User: The target is a UspA domain-containing protein from Burkholderiaceae, possibly just one domain of it: MTTLSHMLLLYDGTAESQAALSRCKQLSLALKAHVDVVSVVDPDSANANCAGMLSELAYAYLEELGRRTLSTAVDELIQHGVTAHGYLSVGCKADAIFRHAVSSPPDIVVIGHRLQRGLARWWRERPVHVDLADRLRGSTIVTVTLPDA
The starting design is a 64-residue minibinder: MKEKVKVKQKKVKKDGKDYIKVTFYDEDGNELLSLELEADPSKKYTISFSNDKYPEPTEYEFKN

This is the structural model for those sequences.
Amino acid sequence: MTTLSHMLLLYDGTAESQAALSRCKQLSLALKAHVDVVSVVDPDSANANCAGMLSELAYAYLEELGRRTLSTAVDELIQHGVTAHGYLSVGCKADAIFRHAVSSPPDIVVIGHRLQRGLARWWRERPVHVDLADRLRGSTIVTVTLPDA
Amino acid sequence: MKEKVKVKQKKVKKDGKDYIKVTFYDEDGNELLSLELEADPSKKYTISFSNDKYPEPTEYEFKN
């Protein structure tokens, strides 16, 4: 990997993804890279399994919210002189990022993460950046981690 | 165990701001990747490097 011209940012509007956006902005300006911003709508987290009509309304609401979240990140990048494009996807975050990366391979992926405090034995699911490291060989992953206050 | 990718960290000042430069090298000393990130002690950064020749990820956590 000798030329770094394409970046992928995972953005969901959380504080950790905002921190990731800030680092992505700094890196993209320094590298003169373009940024694909990916936001993911996860229907399972919305629990929208109601009698058809409510499911359709829930999907429309989630899509609208996702588009607004995505636009916030893209507009901020463009305001600072970064070439950026937004992509909204449905499903789990790791799969959505992987599908995008196959069709438009990034040199650098930027992800936000927040440390969890709790019982030392709590092991629920792998963080997105760990799953992606195994799947996106050939891409560099930059993770911005915020402490859990 | 043989380490094939080496990592070095260097503090760099630009325009009165502190940056951390992290460089990954192959076993011959050739540069594989170099990134400069503005230093921010309130955050932690981790870089997971891999490419076609070095598919096993090399993880490095920045020291602010």
Where do they meet?

Advisor: The binder's fourth strand pairs with the target strand running from Thr140 to Leu146: binder Lys44, Thr46 and Ser48 make backbone hydrogen bonds to target Thr145, Thr143 and Ile141. The binder's third strand lies against the target helix carrying Arg23, Gln26 and Leu27. All structures and outcomes here come from a prediction model, and real binding may differ.

User: What does Thr46→Val do in the binder?

Advisor: It ranks far lower than the parent, the best design so far. Thr46 pairs with target Thr143 through its backbone, which valine could also do, yet the variant has no reliable placement. The missing hydroxyl may matter, though the contacts don't show how.

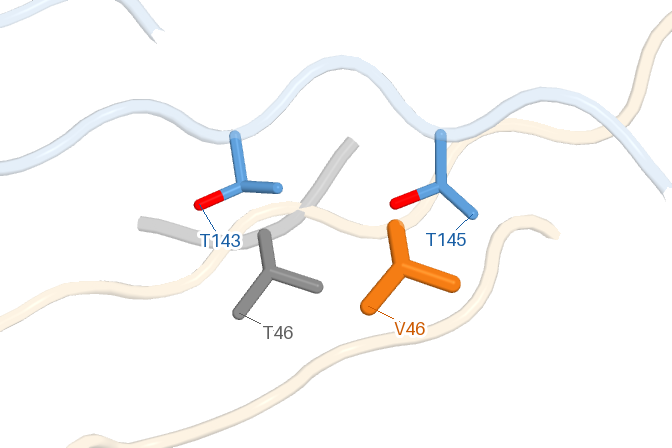
Thr46→Val near target Thr143 and Thr145, with the old side chain gray, the new one orange and target residues blue. Here and below, any dashes link polar atoms that lie close in one sampled model; the text follows the consensus of the predictions, so the two can differ.

User: And Ile47→Met, next along the strand?

Advisor: That comes out far behind in the prediction. Ile47 only grazes target Thr140, Ile141 and Val142, but with methionine the complex becomes uncertain. Isoleucine's branched side chain favors strands, so it may support the pairing edge.

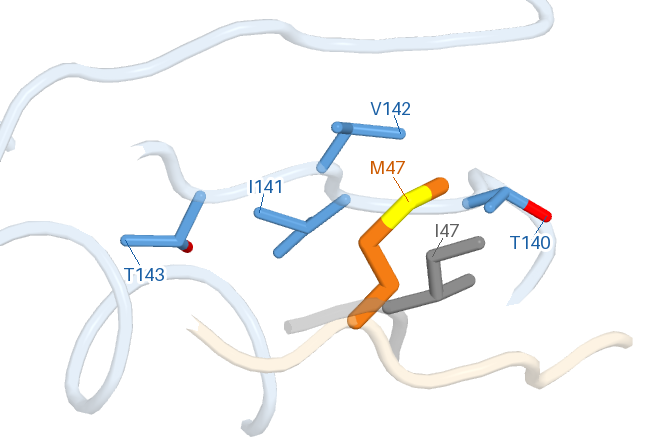
Ile47→Met laid onto the parent's pose, beside target Thr140 to Thr143.

User: How does Glu38→Phe fare?

Advisor: It ranks lower. The backbone bonds to target Arg23 and Gln26 survive and the ring rests against Gln26, but binder Ser50 loses its bond to target Ser139. An acid may suit the arginine's neighborhood better.

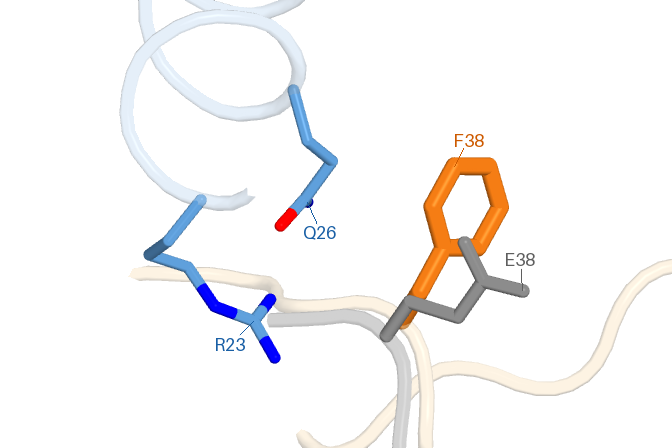
Glu38→Phe with target Arg23 and Gln26.

User: What about Leu32→Phe?

Advisor: The variant falls far behind, with no dependable pose. Leu32, in the third strand, has no lasting contact with the target, so the ring may instead disturb the binder's own fold.

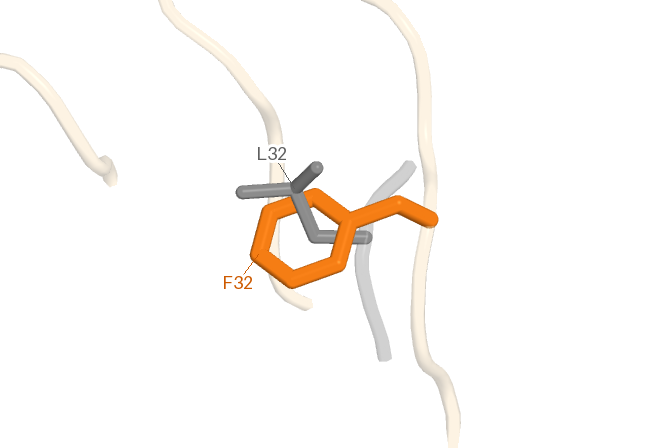
Leu32→Phe laid onto the parent's pose, with no target residue close enough to draw.

User: What happens with Glu56→Thr?

Advisor: The ranking is essentially unchanged, and the parent stays. Glu56, in a loop, only brushes target Arg137, and threonine makes no regular contact, so little seems to be lost.

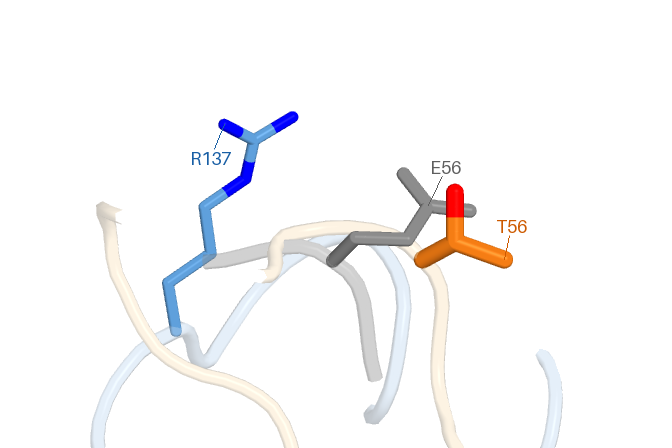
Glu56→Thr near target Arg137.

User: And Tyr45→Met, in the fourth strand?

Advisor: It comes out ahead in the prediction and becomes the parent. Like tyrosine, methionine lies against target Arg23 and Val144, and its flexible chain may fit between them more easily. Binder Leu37 gains contact with target Gln26, while binder Leu33 leaves target Thr140 and binder Glu36 loses its backbone bond to Gln26.

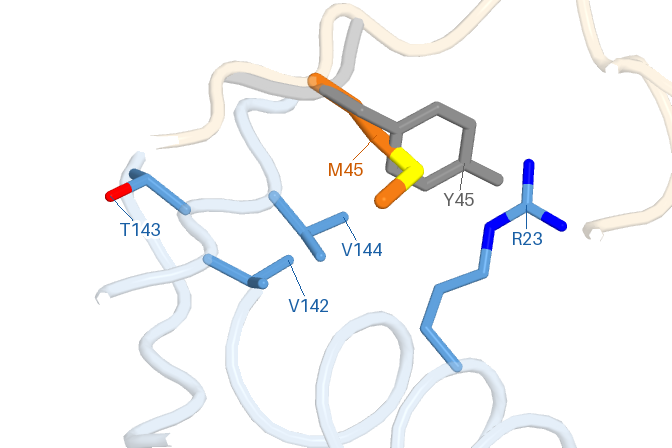
Tyr45→Met among target Arg23, Val142, Thr143 and Val144.

User: What about Ser34→Glu, Leu37→Glu and Lys43→Met together?

Advisor: They rank far lower, and the model cannot settle on a complex. In the parent, Ser34 skims target Leu31, Leu37 covers target Arg23, Gln26 and Leu27, and Lys43 meets target Ala19 and Val144. Putting a charge at the well-packed position 37 is a plausible cause, but this trial cannot separate the substitutions.

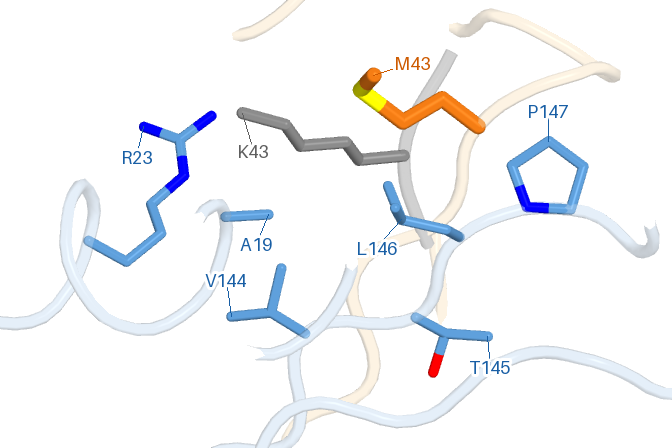
Lys43→Met near target Ala19, Arg23 and Val144 to Pro147.

User: How does Glu56→Asp compare?

Advisor: It comes out behind. The shorter acid turns a glancing contact with target Arg137 into a salt bridge, so the contacts don't explain the drop. A new charge pair does not guarantee a higher rank.

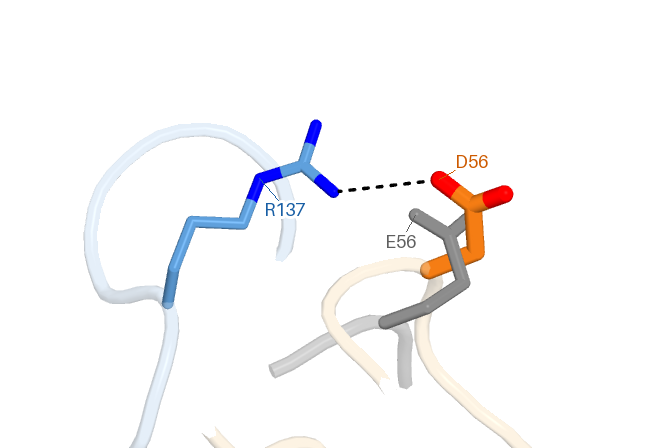
Glu56→Asp with target Arg137.

User: And Leu33→Trp with Lys43→Ala and Glu56→Asp?

Advisor: This set lands far behind, without a trustworthy pose. Tryptophan may crowd the spot where Leu33 meets target Leu4, and alanine has less reach than lysine toward target Ala19 and Val144. Asp56 already ranks lower alone, so the blame cannot be pinned on one substitution.

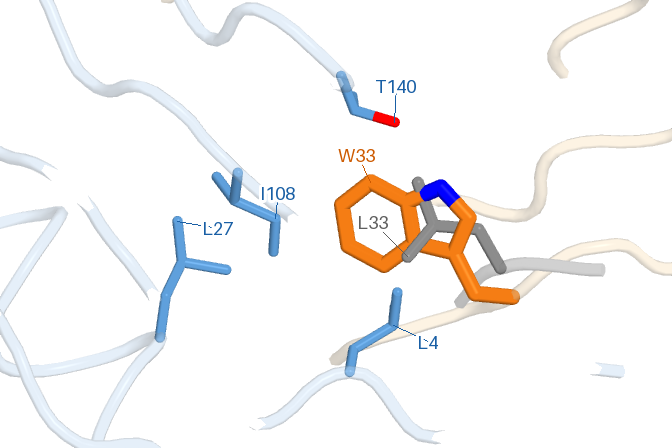
Leu33→Trp near target Leu4, Leu27, Ile108 and Thr140.

User: What do Ser48→Thr, Phe49→His and Ser50→Asp do?

Advisor: Together they rank far lower, and the binder's placement is uncertain. In the parent, Ser48 pairs with target Ile141, Phe49 lightly touches target Thr140, and Ser50 bonds to the backbone of target Gly138 and Ser139. Aspartate cannot donate a hydrogen bond as serine does, and histidine is more polar than phenylalanine; either could contribute.

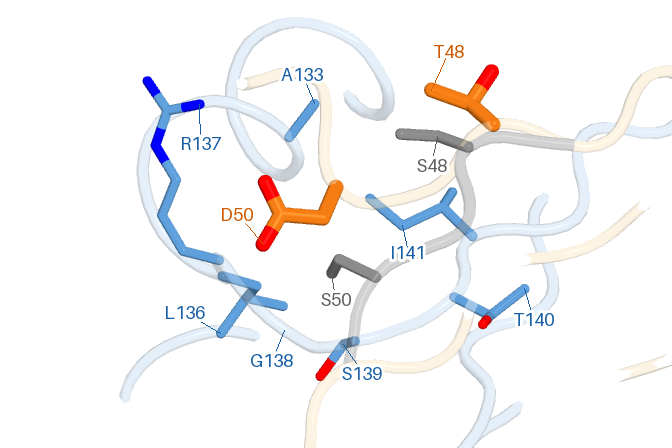
Ser50→Asp and Ser48→Thr beside target Ala133 and Leu136 to Ile141.

User: What about Ile47→Met on the parent with Met45?

Advisor: Again it comes out far behind, with no settled pose. Isoleucine's contacts with target Thr140 to Val142 remain faint, so the repeat supports a role in shaping the strand.

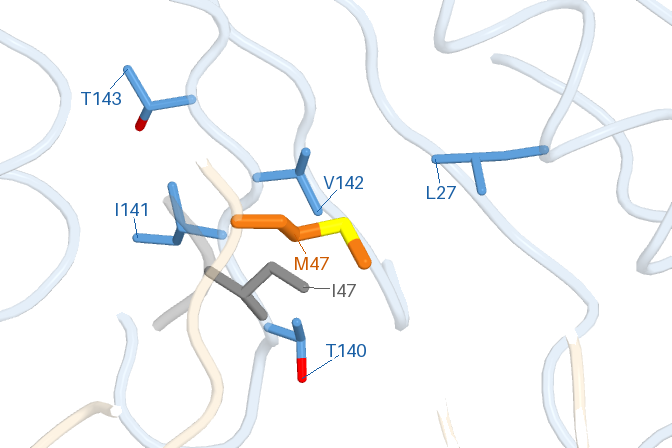
Ile47→Met laid onto the parent's pose, near target Leu27 and Thr140 to Thr143.

User: And Pro55→Asn?

Advisor: The prediction puts it far behind and offers no reliable complex. Pro55 hardly reaches target Arg137, but its ring restricts the backbone, so asparagine may loosen this binder loop.

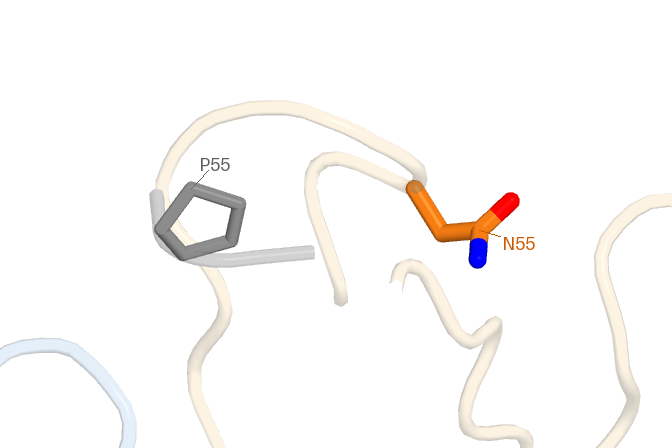
Pro55→Asn laid onto the parent's pose, with no target residue close enough to draw.

User: How does Ser34→Trp do?

Advisor: It ranks lower. Serine skims target Leu31, whereas tryptophan finds no lasting partner, probably leaving a large hydrophobic ring exposed. Binder Ile47 gains contact with target Val142, but binder Glu38 loses its backbone bond to target Gln26.

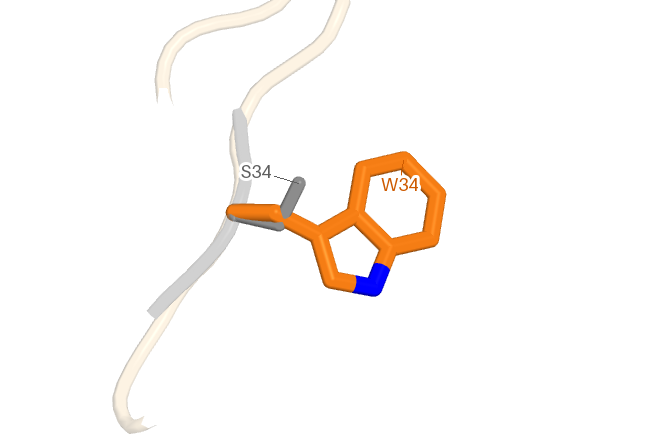
Ser34→Trp, with no target residue close enough to draw.

User: What about Lys44→His, Ser48→Gln and Glu56→Tyr?

Advisor: The combination comes out behind. The pose shifts, although positions 44 and 48 keep their backbone bonds to target Thr145 and Ile141. Histidine lacks lysine's packing against Thr145, and tyrosine still only brushes target Arg137. Binder Ile47 gains target Val142, while binder Ser50 loses its bond to target Ser139. No single cause is isolated.

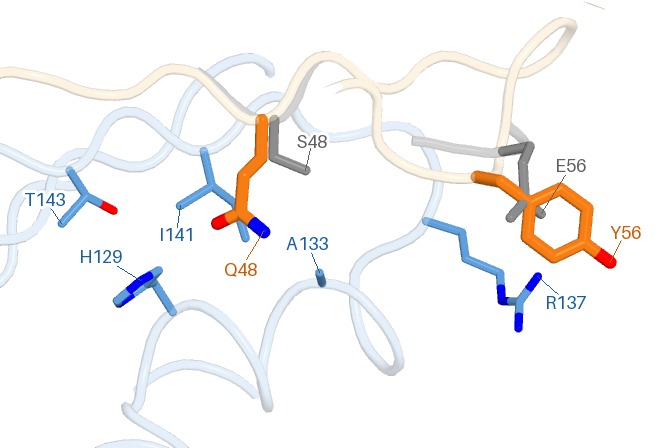
Ser48→Gln and Glu56→Tyr near target His129, Ala133, Arg137, Ile141 and Thr143.

User: And Asn51→Gln, Pro55→Leu and Glu56→Leu?

Advisor: These rank far lower, and the binder adopts a different pose. The original loop residues only graze target Gly138 and Arg137. Now Gln51 hydrogen bonds to target Thr140, Leu56 rests on target His129 and Ile141, and Leu55 has no regular partner. Losing the proline may contribute, as the asparagine trial suggests.

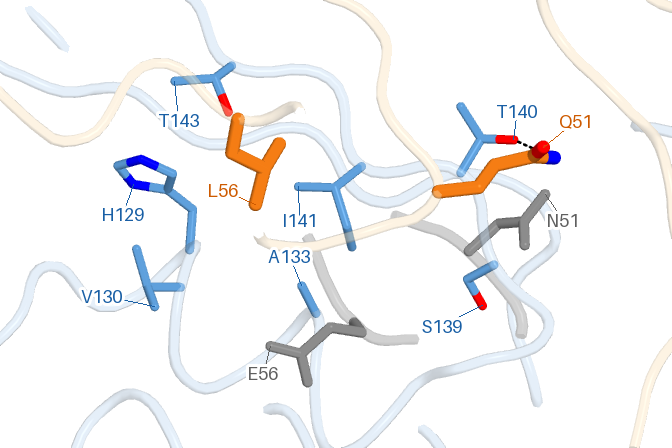
Glu56→Leu and Asn51→Gln, with the old binder laid onto the new pose, near target His129, Thr140 and Ile141.

User: What happens with Lys43→Val, Met45→Ala and Lys63→Glu?

Advisor: The trio comes out far behind. Val43 trades target Ala19 for Leu146 and keeps Val144. Ala45 loses target Arg23 and scarcely reaches Val144, while position 63 stays away from the interface. Binder Leu35 also loses target Leu27, and binder Ser50 its bond to target Ser139. A gap at position 45 is a possible cause.

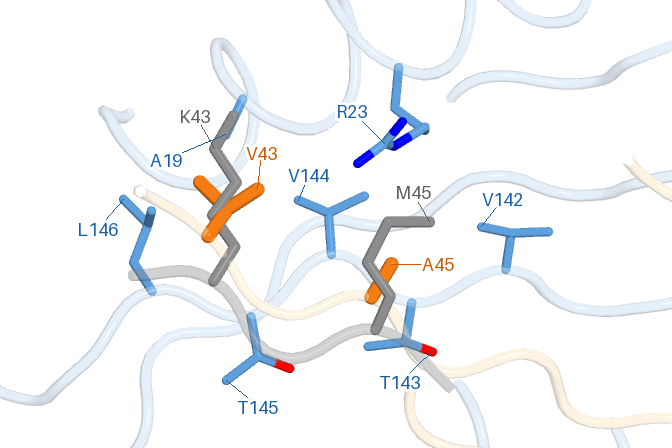
Lys43→Val and Met45→Ala near target Ala19, Arg23 and Val142 to Leu146.

User: What about Met45→Glu?

Advisor: It ranks far lower. Glutamate forms a salt bridge with target Arg23 and still contacts Val144, but in a different pose. A charge beside that hydrophobic valine may cost more than the bridge returns.

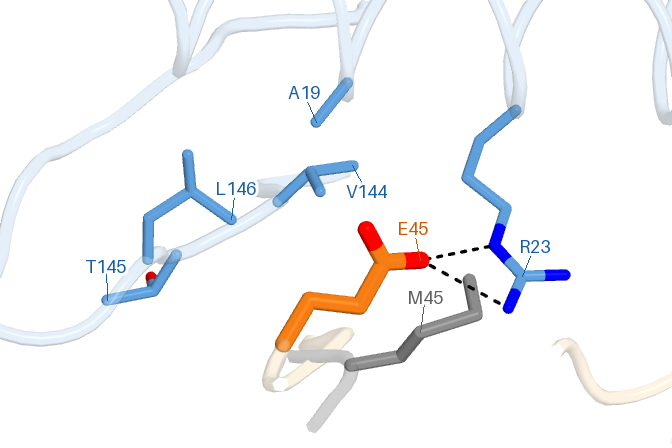
Met45→Glu, with the old binder laid onto the new pose, near target Arg23 and Val144.

User: And Lys43→Val alone?

Advisor: This one ranks higher and becomes the parent. Lysine's contacts with target Ala19 and Val144 give way to valine's with Val144 and Leu146, a hydrophobic patch that probably suits a compact nonpolar group. The earlier trio's drop therefore likely comes from its other substitutions, especially Ala45.

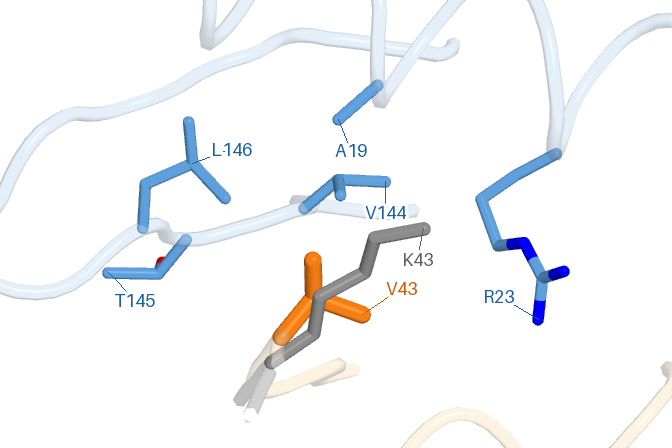
Lys43→Val near target Ala19, Arg23 and Val144 to Leu146.

User: How do Asp40→Thr, Met45→His and Ser48→Thr fare?

Advisor: They come out ahead in the prediction and are carried forward. Thr40 hydrogen bonds to target Arg23, which aspartate only grazes. His45 also bonds to Arg23 while staying against target Val144, and Thr48 keeps the backbone pairing with target Ile141. Binder Tyr19 gains target Gln26, binder Leu37 moves from Gln26 to Val142, and binder Glu38 swaps its backbone bond to Gln26 for a side-chain one. Binder Leu33 loses target Leu4. Neutral partners for Arg23 may explain the gain, but no substitution earns the credit alone.

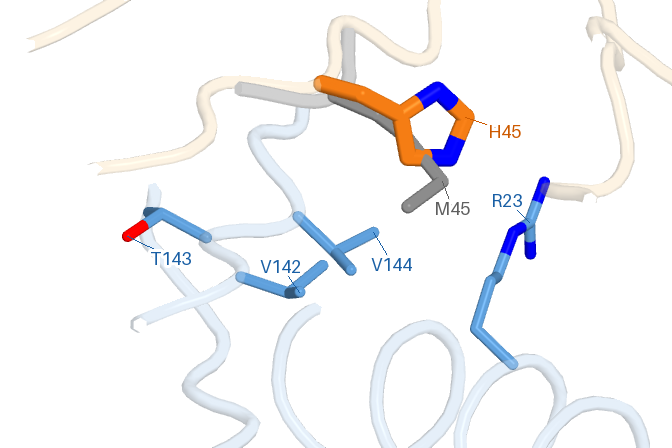
Met45→His with target Arg23, Val142, Thr143 and Val144.

User: Which design is best overall?

Advisor: The one carrying Asp40→Thr, Lys43→Val, Tyr45→His and Ser48→Thr ranks far higher than the start, and its predicted interface is confident.
Its sequence is: MKEKVKVKQKKVKKDGKDYIKVTFYDEDGNELLSLELEATPSVKHTITFSNDKYPEPTEYEFKN

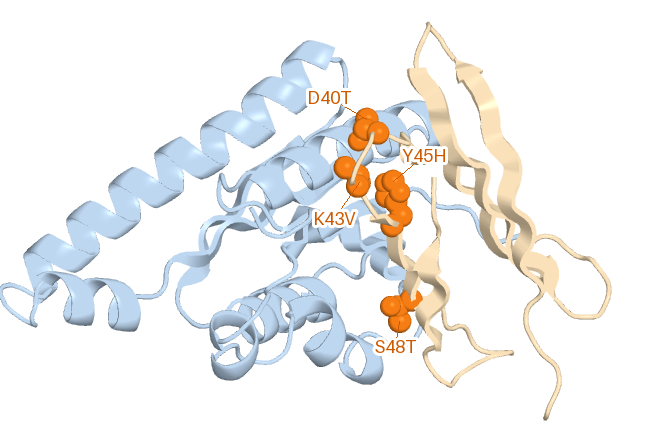
The final complex, target pale blue and binder pale orange, with side chains that differ from the start as orange spheres.

User: What does this target want from a binder?

Advisor: The predictions favor a strand that pairs with target Ile141, Thr143 and Thr145 through binder positions 48, 46 and 44, with Thr46 and Ile47 retained and Ser50 bonding to the target's Gly138 loop. Beside it, binder Leu33, Leu35 and Leu37 provide hydrophobic cover for target Thr140, Leu27 and Val142, and binder Tyr19 and Glu38 meet target Gln26.

Position 43 does well with valine, which lies against target Arg23 in the final model. Position 45 seems to need an uncharged side chain large enough to reach both target Arg23 and Val144, such as methionine or, alongside Thr40 and Thr48, histidine. Binder Pro55, Glu56 and Pro57 finish the interface at target Arg137, although threonine is tolerated at 56.

The predictions disfavor aromatic replacements at binder positions 32, 34 and 38, removing Pro55, and acid substitutions such as Glu45 and Asp56, which rank lower even though they form salt bridges.